The target is a DUF2442 domain-containing protein from Bacteroidota.

Target sequence: MSTLDKTSDNKIINKRSKDPFDRLIFEKGLRATEIMVNKKLRTMVVLLNNGIVIKVPIDLYNGLKNATQEQLNKWELISGGVGIHWKSLNEDLSLKGLIKESVMASALNRLEGKTKGELSIF

Starting minibinder: MSEEEELREAVRIFLEILIEIFGIPEGGPTYSPEEQEDISAIALVLAKEFVEERKERREREEAQ

In silico complex, binder last:
């Protein structure tokens, strides 16, 4: 029997997972490199290491939506960009979760935009 | 629109978005067949969640 299995903890979000989202992120080496949170626009922008920018509504996160701009500016990357931590807010967000919510917001926008011809930030 | 049509449209939209994020060319194979399968699986899972959430919202609103 294996002893303490650090791989088990790491594999929750990657190799042991049957979650293709985890596999694809790790296979492509996708990481967050920078974020910008704008309280007035209620939007977080995440720059990925492949040059793509994703946008996430901050209202989805109770720890962020009522924070001040100053608090929101105090973020740091976890493990080279697989997550983001706000120390003053005790909030951790995973890159997978951020991508998922960005994709959901964009899909809603495209579905409604197709019926209305409307453009949206998301 | 039927639930099947809504799901199909959602899958297509999620595929388009995921291809943009992961840099996978539209309509062609990705870096590998395994990656292409992963993108499709993600799109399907997200599309099902999306359609289900909209259905639950409609049912909740009708119950009020």
């Amino acid at each position: 029997m294996s002893t303490l299995d650090k791989t088990s903890d790491n594999k929750i979000i990657n190799k042991r997972s049957k979650d293709p989202f985890d596999r694809l992120i790790f296979e492509k080496g996708l990481r967050a490199t920078e974020i910008m949170v704008n309280k007035k626009l209620r939007t977080m922008v995440v720059l990925l290491n492949n040059g793509i920018v994703i946008k996430v509504p901050i209202d989805l996160y109770n720890g962020l939506k009522n924070a001040t701009q100053e608090q929101l500016n105090k973020w740091e990357l976890i493990s080279g960009g697989v997550g983001i931590h706000w120390k003053s807010l005790n909030e951790d967000l995973s890159l997978k979760g951020l991508i998922k919510e960005s994709v959901m917001a964009s899909a809603l926008n495209r579905l409604e935009g197709k019926t209305k011809g409307e453009l949206s930030i998301f | 629109m039927s639930e099947e049509e809504e799901l199909r449209e959602a899958v297509r939209i999620f595929l388009e978005i995921l291809i943009e994020i992961f840099g996978i060319p539209e309509g062609g194979p990705t870096y590998s067949p395994e990656e292409q399968e992963d993108i499709s699986a993600i799109a399907l899972v997200l599309a099902k969640e999306f359609v289900e959430e909209r259905k639950e919202r409609r049912e909740r609103e009708e119950a009020q």

All structures and effects described here come from computation, and none has been measured experimentally.

The first design, Phe14Leu + Ile17Asp, is predicted to strengthen binding and becomes the current lead. Both edits are in the binder's first helix. Leu14 keeps the phenylalanine's contacts with target Val103 and Ala107 but loses Met104. Ile17 lay against target Val103, Ser106, Ala107 and Arg110, whereas Asp17 stays against Val103, hydrogen-bonds to Ser106 and forms a salt bridge with Arg110, which binder Glu20 gives up. A carboxylate plausibly suits this polar spot, though the two edits share the credit.

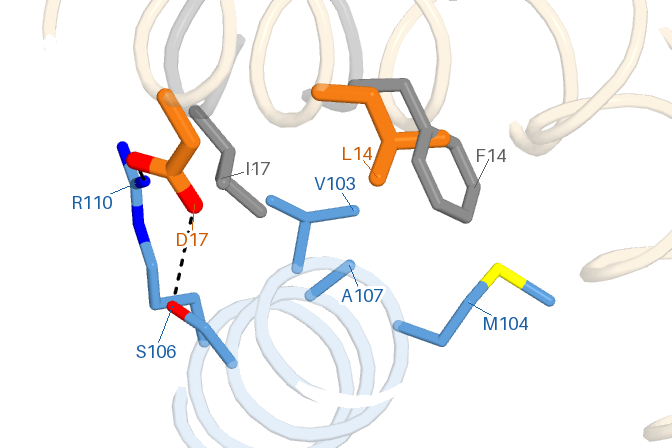
Phe14Leu and Ile17Asp near target Val103, Ser106 and Arg110, with old side chains gray, new ones orange and target residues blue. Each close-up shows one of several predicted models, with close polar atoms joined by dashes; a bond that most other predictions lack is treated as absent in the text.

With Leu14Ile + Asp38Leu + Leu46Phe, computed binding goes down. Ile14 touches the same residues as the leucine, and in the second helix Phe46 adds target Phe21 to its Lys100 contact. Leu38 still reaches target Pro20 and Arg23 but cannot form the aspartate's salt bridge with that arginine, which may outweigh the added nonpolar contact.

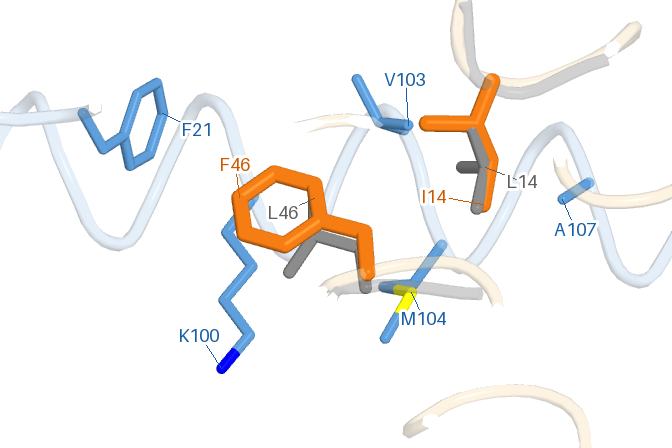
Leu46Phe and Leu14Ile beside target Phe21, Lys100, Val103 and Ala107.

Pro25Leu leaves predicted binding about the same, and the current lead stays. This proline, in the binder's loop, only grazes target Asn50, and the leucine finds no lasting partner.

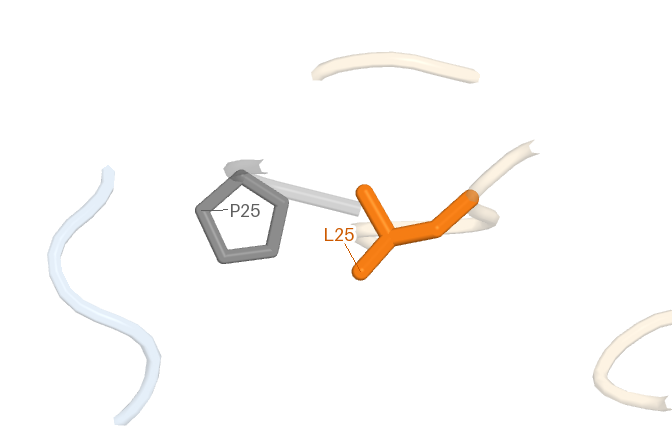
Pro25Leu, with the old binder laid onto the new pose and no target residue close enough to draw.

Ile21Thr is predicted to bind far more weakly. Near the end of the first helix, Ile21 makes a backbone hydrogen bond to target Asn50 and rests against target Ile54 and Ile99. Threonine keeps the hydrogen bond and Ile99 but loses Ile54. A shorter side chain with a hydroxyl probably fills this greasy site poorly.

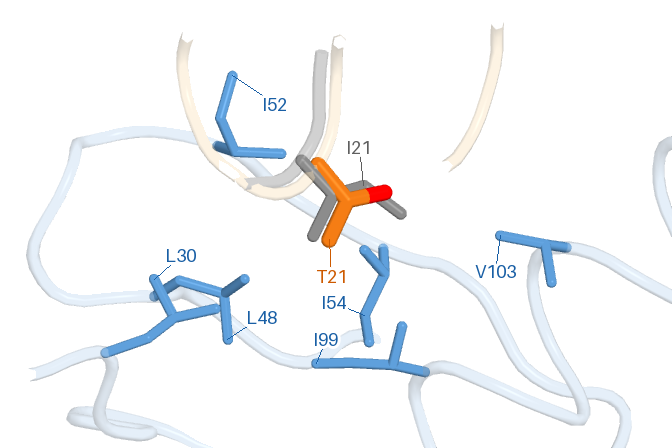
Ile21Thr among target Leu30, Leu48, Ile52, Ile54, Ile99 and Val103.

For Ile21Val + Phe22Tyr + Arg57Lys, the predicted effect is strongly negative. The complex cannot be modelled reliably, so only the old contacts offer clues. Valine shortens residue 21, and tyrosine brings a hydroxyl to where Phe22 nestles among target Phe21, Leu24, Ile25 and Leu30. Lysine keeps the charge of Arg57, which pairs with target Glu112, so the first two edits are the likelier causes.

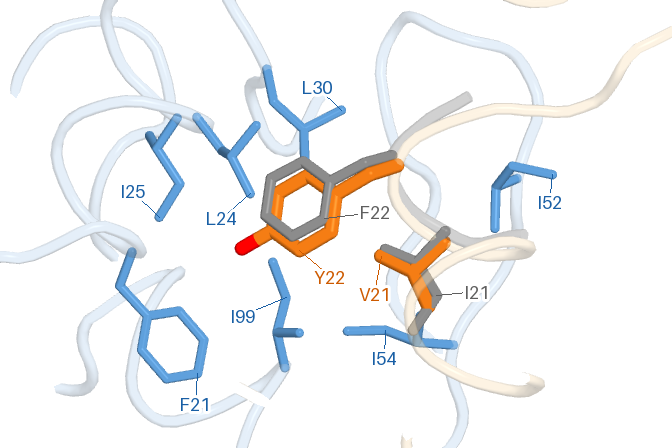
Ile21Val and Phe22Tyr near target Phe21, Leu24, Ile25, Leu30, Ile54 and Ile99.

Ile21Ser + Arg57Ser is predicted to weaken binding sharply. The binder's placement is again uncertain. Serine has too little hydrocarbon to replace Ile21 against target Ile54 and Ile99, and no charge to replace Arg57 opposite target Glu112. Either loss could contribute.

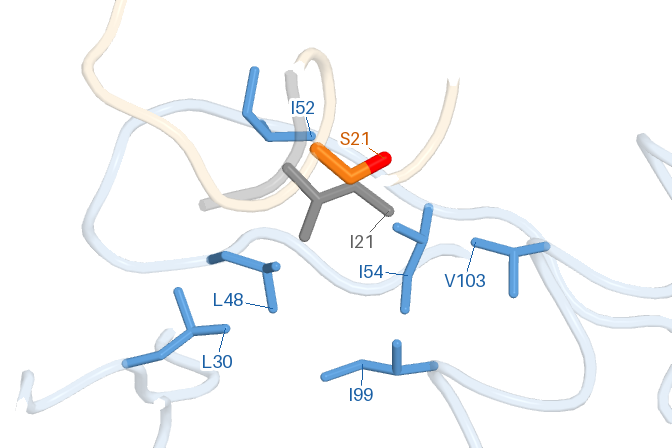
Ile21Ser amid target Leu48, Ile52, Ile54 and Ile99.

Computed binding falls with Glu9Gln + Glu35Gln + Arg54Trp. In the first helix, Gln9 trades a salt bridge with target Lys114 for a hydrogen bond and leaves Leu111. In the second, Gln35 loses both the salt bridge to target Lys28 and the contact with Leu24. Trp54 spreads beyond the arginine's partner, target Leu108, onto Leu111 and Glu112, but the broader contact apparently does not make up for the other changes.

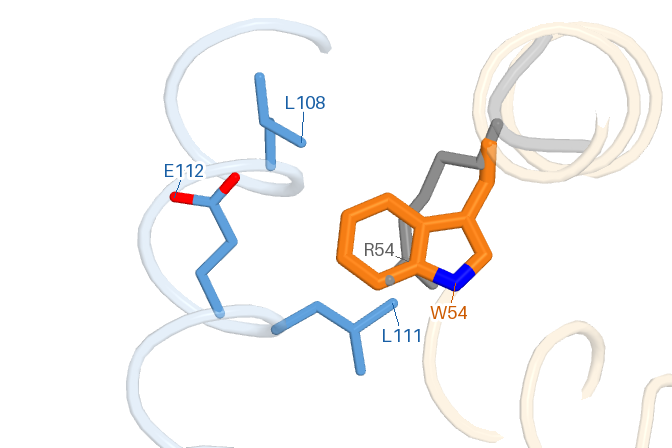
Arg54Trp beside target Leu108, Leu111 and Glu112.

Glu6Leu + Ile39Arg is predicted to bind more weakly. Residue 6, early in the first helix, goes from having no regular partner to brushing target Leu111. Arg39, in the second, gives up the isoleucine's contact with target Leu24 and puts a positive charge near Lys28, where repulsion is a reasonable suspect.

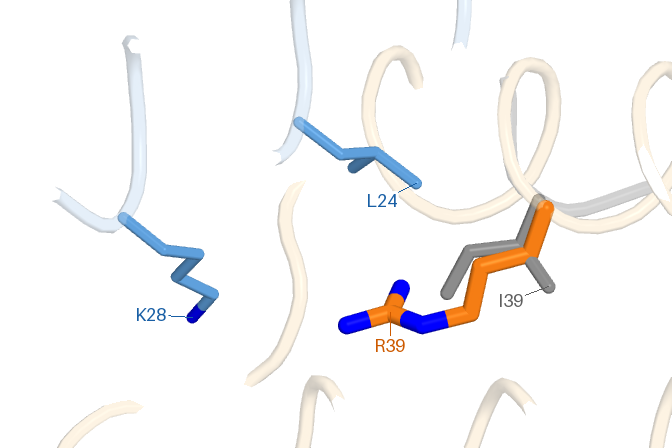
Ile39Arg near target Leu24 and Lys28.

Leu46Ile makes no real difference to computed binding and is not kept. The isoleucine stays against target Lys100 and also reaches Val103 and Met104. Either isomer seems adequate here, and extra contacts need not mean a better interface.

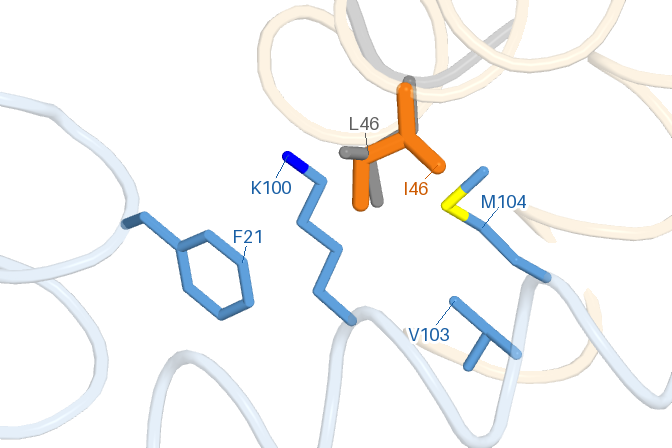
Leu46Ile with target Phe21, Lys100, Val103 and Met104.

The predicted effect of Ile42Leu + Glu49Asp + Phe50Tyr is heavily negative. No dependable binding arrangement emerges. Along the second helix, Ile42 had covered target Pro20 and Phe21, Glu49 had paired with Lys100, and Phe50 had sat among Met104, Ala107, Leu108 and Leu111. Altered branching, a shorter acid or a hydroxyl in a nonpolar patch could each be responsible.

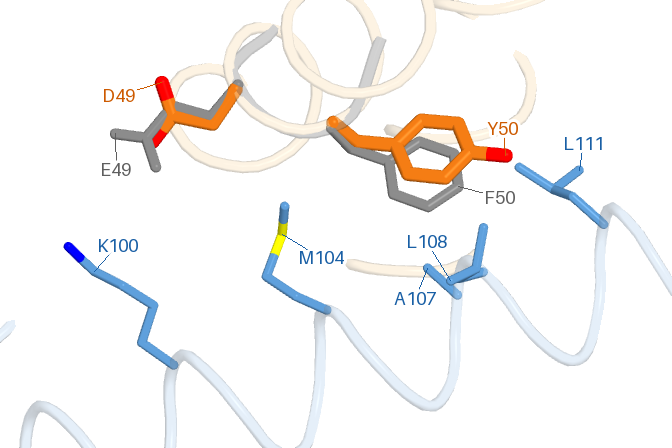
Phe50Tyr and Glu49Asp near target Lys100, Met104, Ala107, Leu108 and Leu111.

Ile21Val + Phe22Thr + Glu53Gln sends computed binding far down. Val21 keeps the isoleucine's partners, and residue 53 only skims target Met104 in either form. Thr22, however, holds just target Leu24 and loses Phe21, Ile25 and Leu30. Removing the ring from this hydrophobic cluster is the likeliest cause, though it is not tested alone.

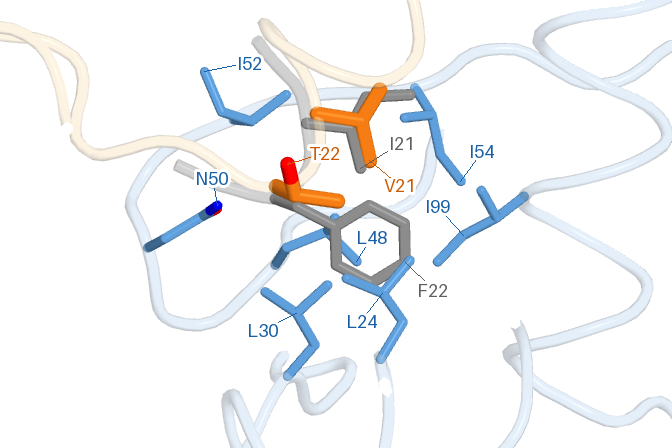
Ile21Val and Phe22Thr near target Leu24, Leu30, Asn50, Ile54 and Ile99.

Glu9Ile is predicted to bind more tightly, and it becomes the current lead. The salt bridge to target Lys114 disappears while the Leu111 contact remains. Binder Leu18 now touches target Val103, and binder Arg54 reaches Leu111. A nonpolar neighbor may suit Leu111 better, and the Lys114 pairing appears dispensable.

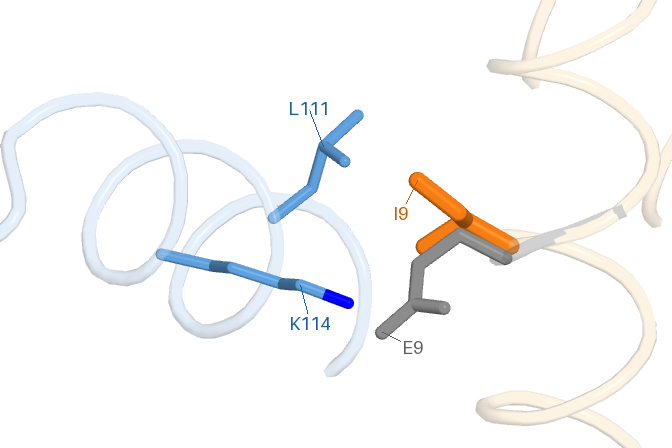
Glu9Ile next to target Leu111 and Lys114.

Leu14Asp + Phe22Leu is predicted to weaken binding severely. The model yields no trustworthy complex. Aspartate puts a charge where Leu14 now meets target Val103, Met104 and Ala107, and leucine removes the ring from the cluster around binder position 22. Burying a carboxylate is usually costly, but either edit could explain the drop.

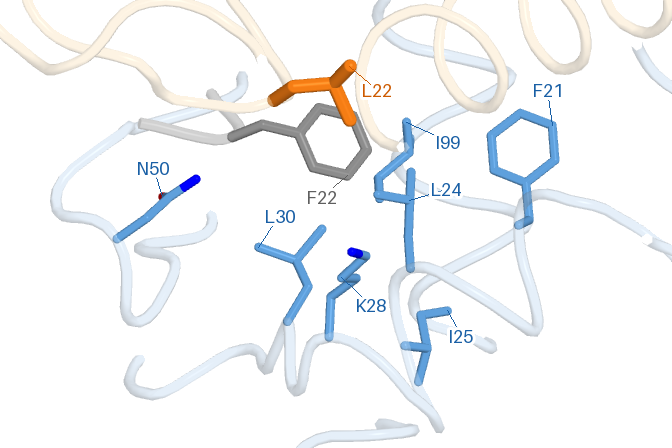
Phe22Leu among target Phe21, Leu24, Ile25 and Leu30.

With Glu53Ile, the predicted effect is negative. Like the glutamate, this second-helix isoleucine hardly reaches target Met104. Elsewhere, binder Glu49 gains Met104, while binder Leu18 and Arg54 lose target Val103 and Leu108, respectively. The local contacts do not explain the result.

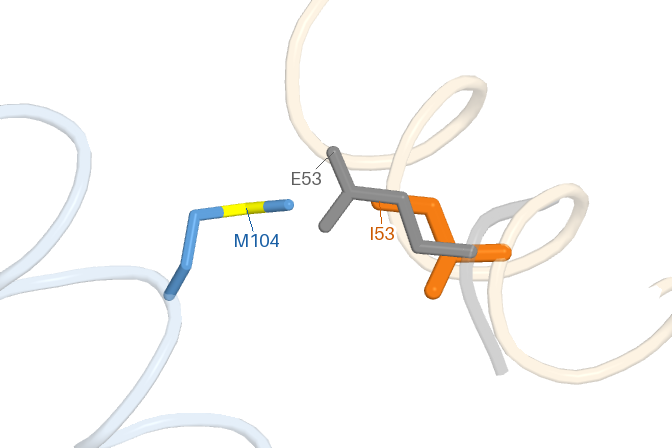
Glu53Ile beside target Met104.

Ala41Leu + Phe50Met lowers computed binding. In the second helix, Leu41 makes fuller contact with target Pro20 than alanine did. Met50 keeps target Met104, Ala107 and Leu108 but loses Leu111, suggesting that a flexible chain covers this patch less well than a flat ring.

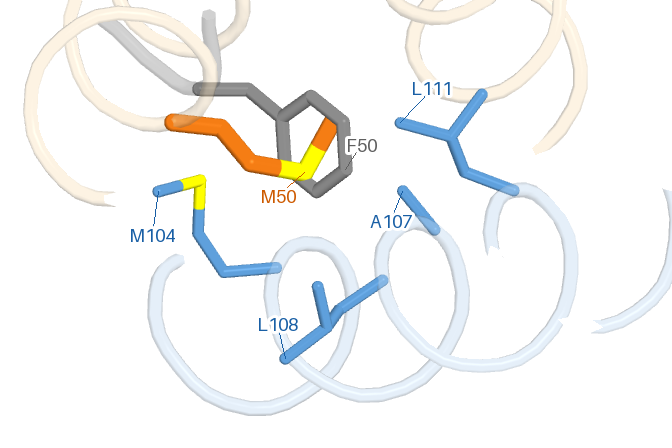
Phe50Met against target Met104, Ala107, Leu108 and Leu111.

Leu14Phe + Glu20Ile + Glu35Tyr is predicted to bind more weakly. Phe14 has the same partners as the leucine, and residue 20 stays at the fringe of target Ile52. Tyr35 leans on target Lys28 but loses the salt bridge and the Leu24 contact. That may be the cost, although binder Ile9 and Leu18 also slip off the target.

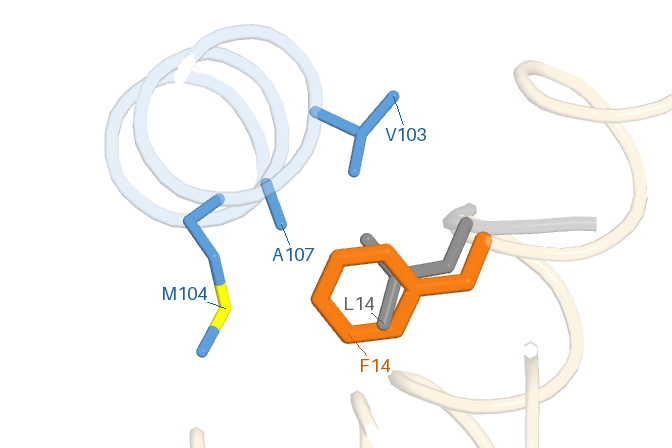
Leu14Phe facing target Val103, Met104 and Ala107.

Computed binding goes up with Ile13Leu + Gly27Glu + Ile39Val, making this the current lead. Leu13, in the first helix, keeps target Ala107 and Arg110, and Val39 keeps target Leu24. Loop residue 27 has no stable partner before or after. Binder Gly23 gains a backbone hydrogen bond to target Lys28, while binder Glu6 and Ile9 leave Leu111. A subtle shift in fit may help, but no single edit can be credited.

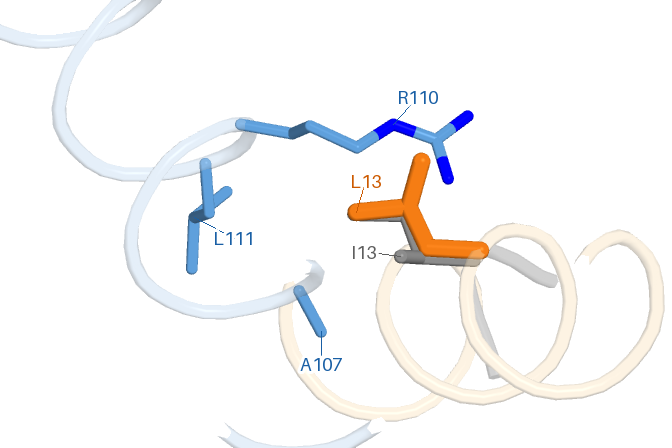
Ile13Leu near target Ala107, Arg110 and Leu111.

Leu13Ile + Glu35Met + Asp38Glu is predicted to weaken binding. Ile13 touches the same residues as the leucine. Met35 lies against target Leu24 and Lys28 without the salt bridge. The longer Glu38 still pairs with target Arg23 and remains near the like-charged target Glu27, but it loses Pro20 and Leu24. Both acidic positions thus give up something that may matter.

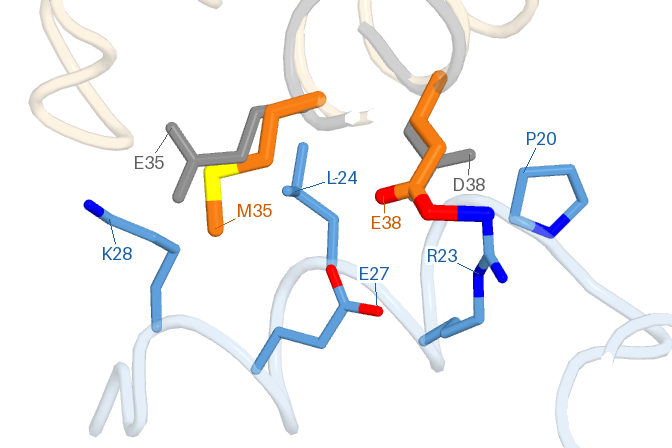
Asp38Glu and Glu35Met near target Pro20, Arg23, Leu24, Glu27 and Lys28.

The best design overall carries Glu9Ile + Ile13Leu + Phe14Leu + Ile17Asp + Gly27Glu + Ile39Val. It is predicted to bind far more tightly than the start, with a confidently modelled interface.

Final sequence: MSEEEELRIAVRLLLEDLIEIFGIPEEGPTYSPEEQEDVSAIALVLAKEFVEERKERREREEAQ

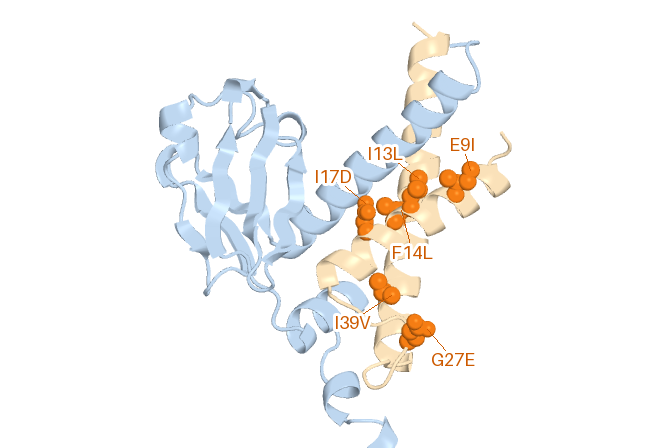
The final complex, with the target pale blue, the binder pale orange and side chains that differ from the start as orange spheres.

The predictions favor a binder with a well-fitted hydrophobic center. Ile21 sits against target Ile54 and Ile99, Phe22 in the cluster of target Phe21, Leu24, Ile25 and Leu30, and Phe50 on target Met104, Ala107, Leu108 and Leu111. Every design that changes one of these three fares worse, though only Ile21Thr is tested alone. Aliphatic side chains at binder positions 13, 14, 39, 42 and 46 complete the surface, and isoleucine is preferred to glutamate at 9.

Around that center, the predictions favor complementary charges: binder Asp17 for target Ser106 and Arg110, Glu35 for target Lys28, Asp38 for target Arg23, Glu49 for target Lys100, and Arg54 and Arg57 for target Glu112. The evidence for these comes from combined edits and is less certain. The changes to avoid are smaller or polar residues at binder positions 21 and 22, probably a charge at 14 or a positive residue at 39, and hydrophobic residues at 53, where isoleucine hardly reaches the target.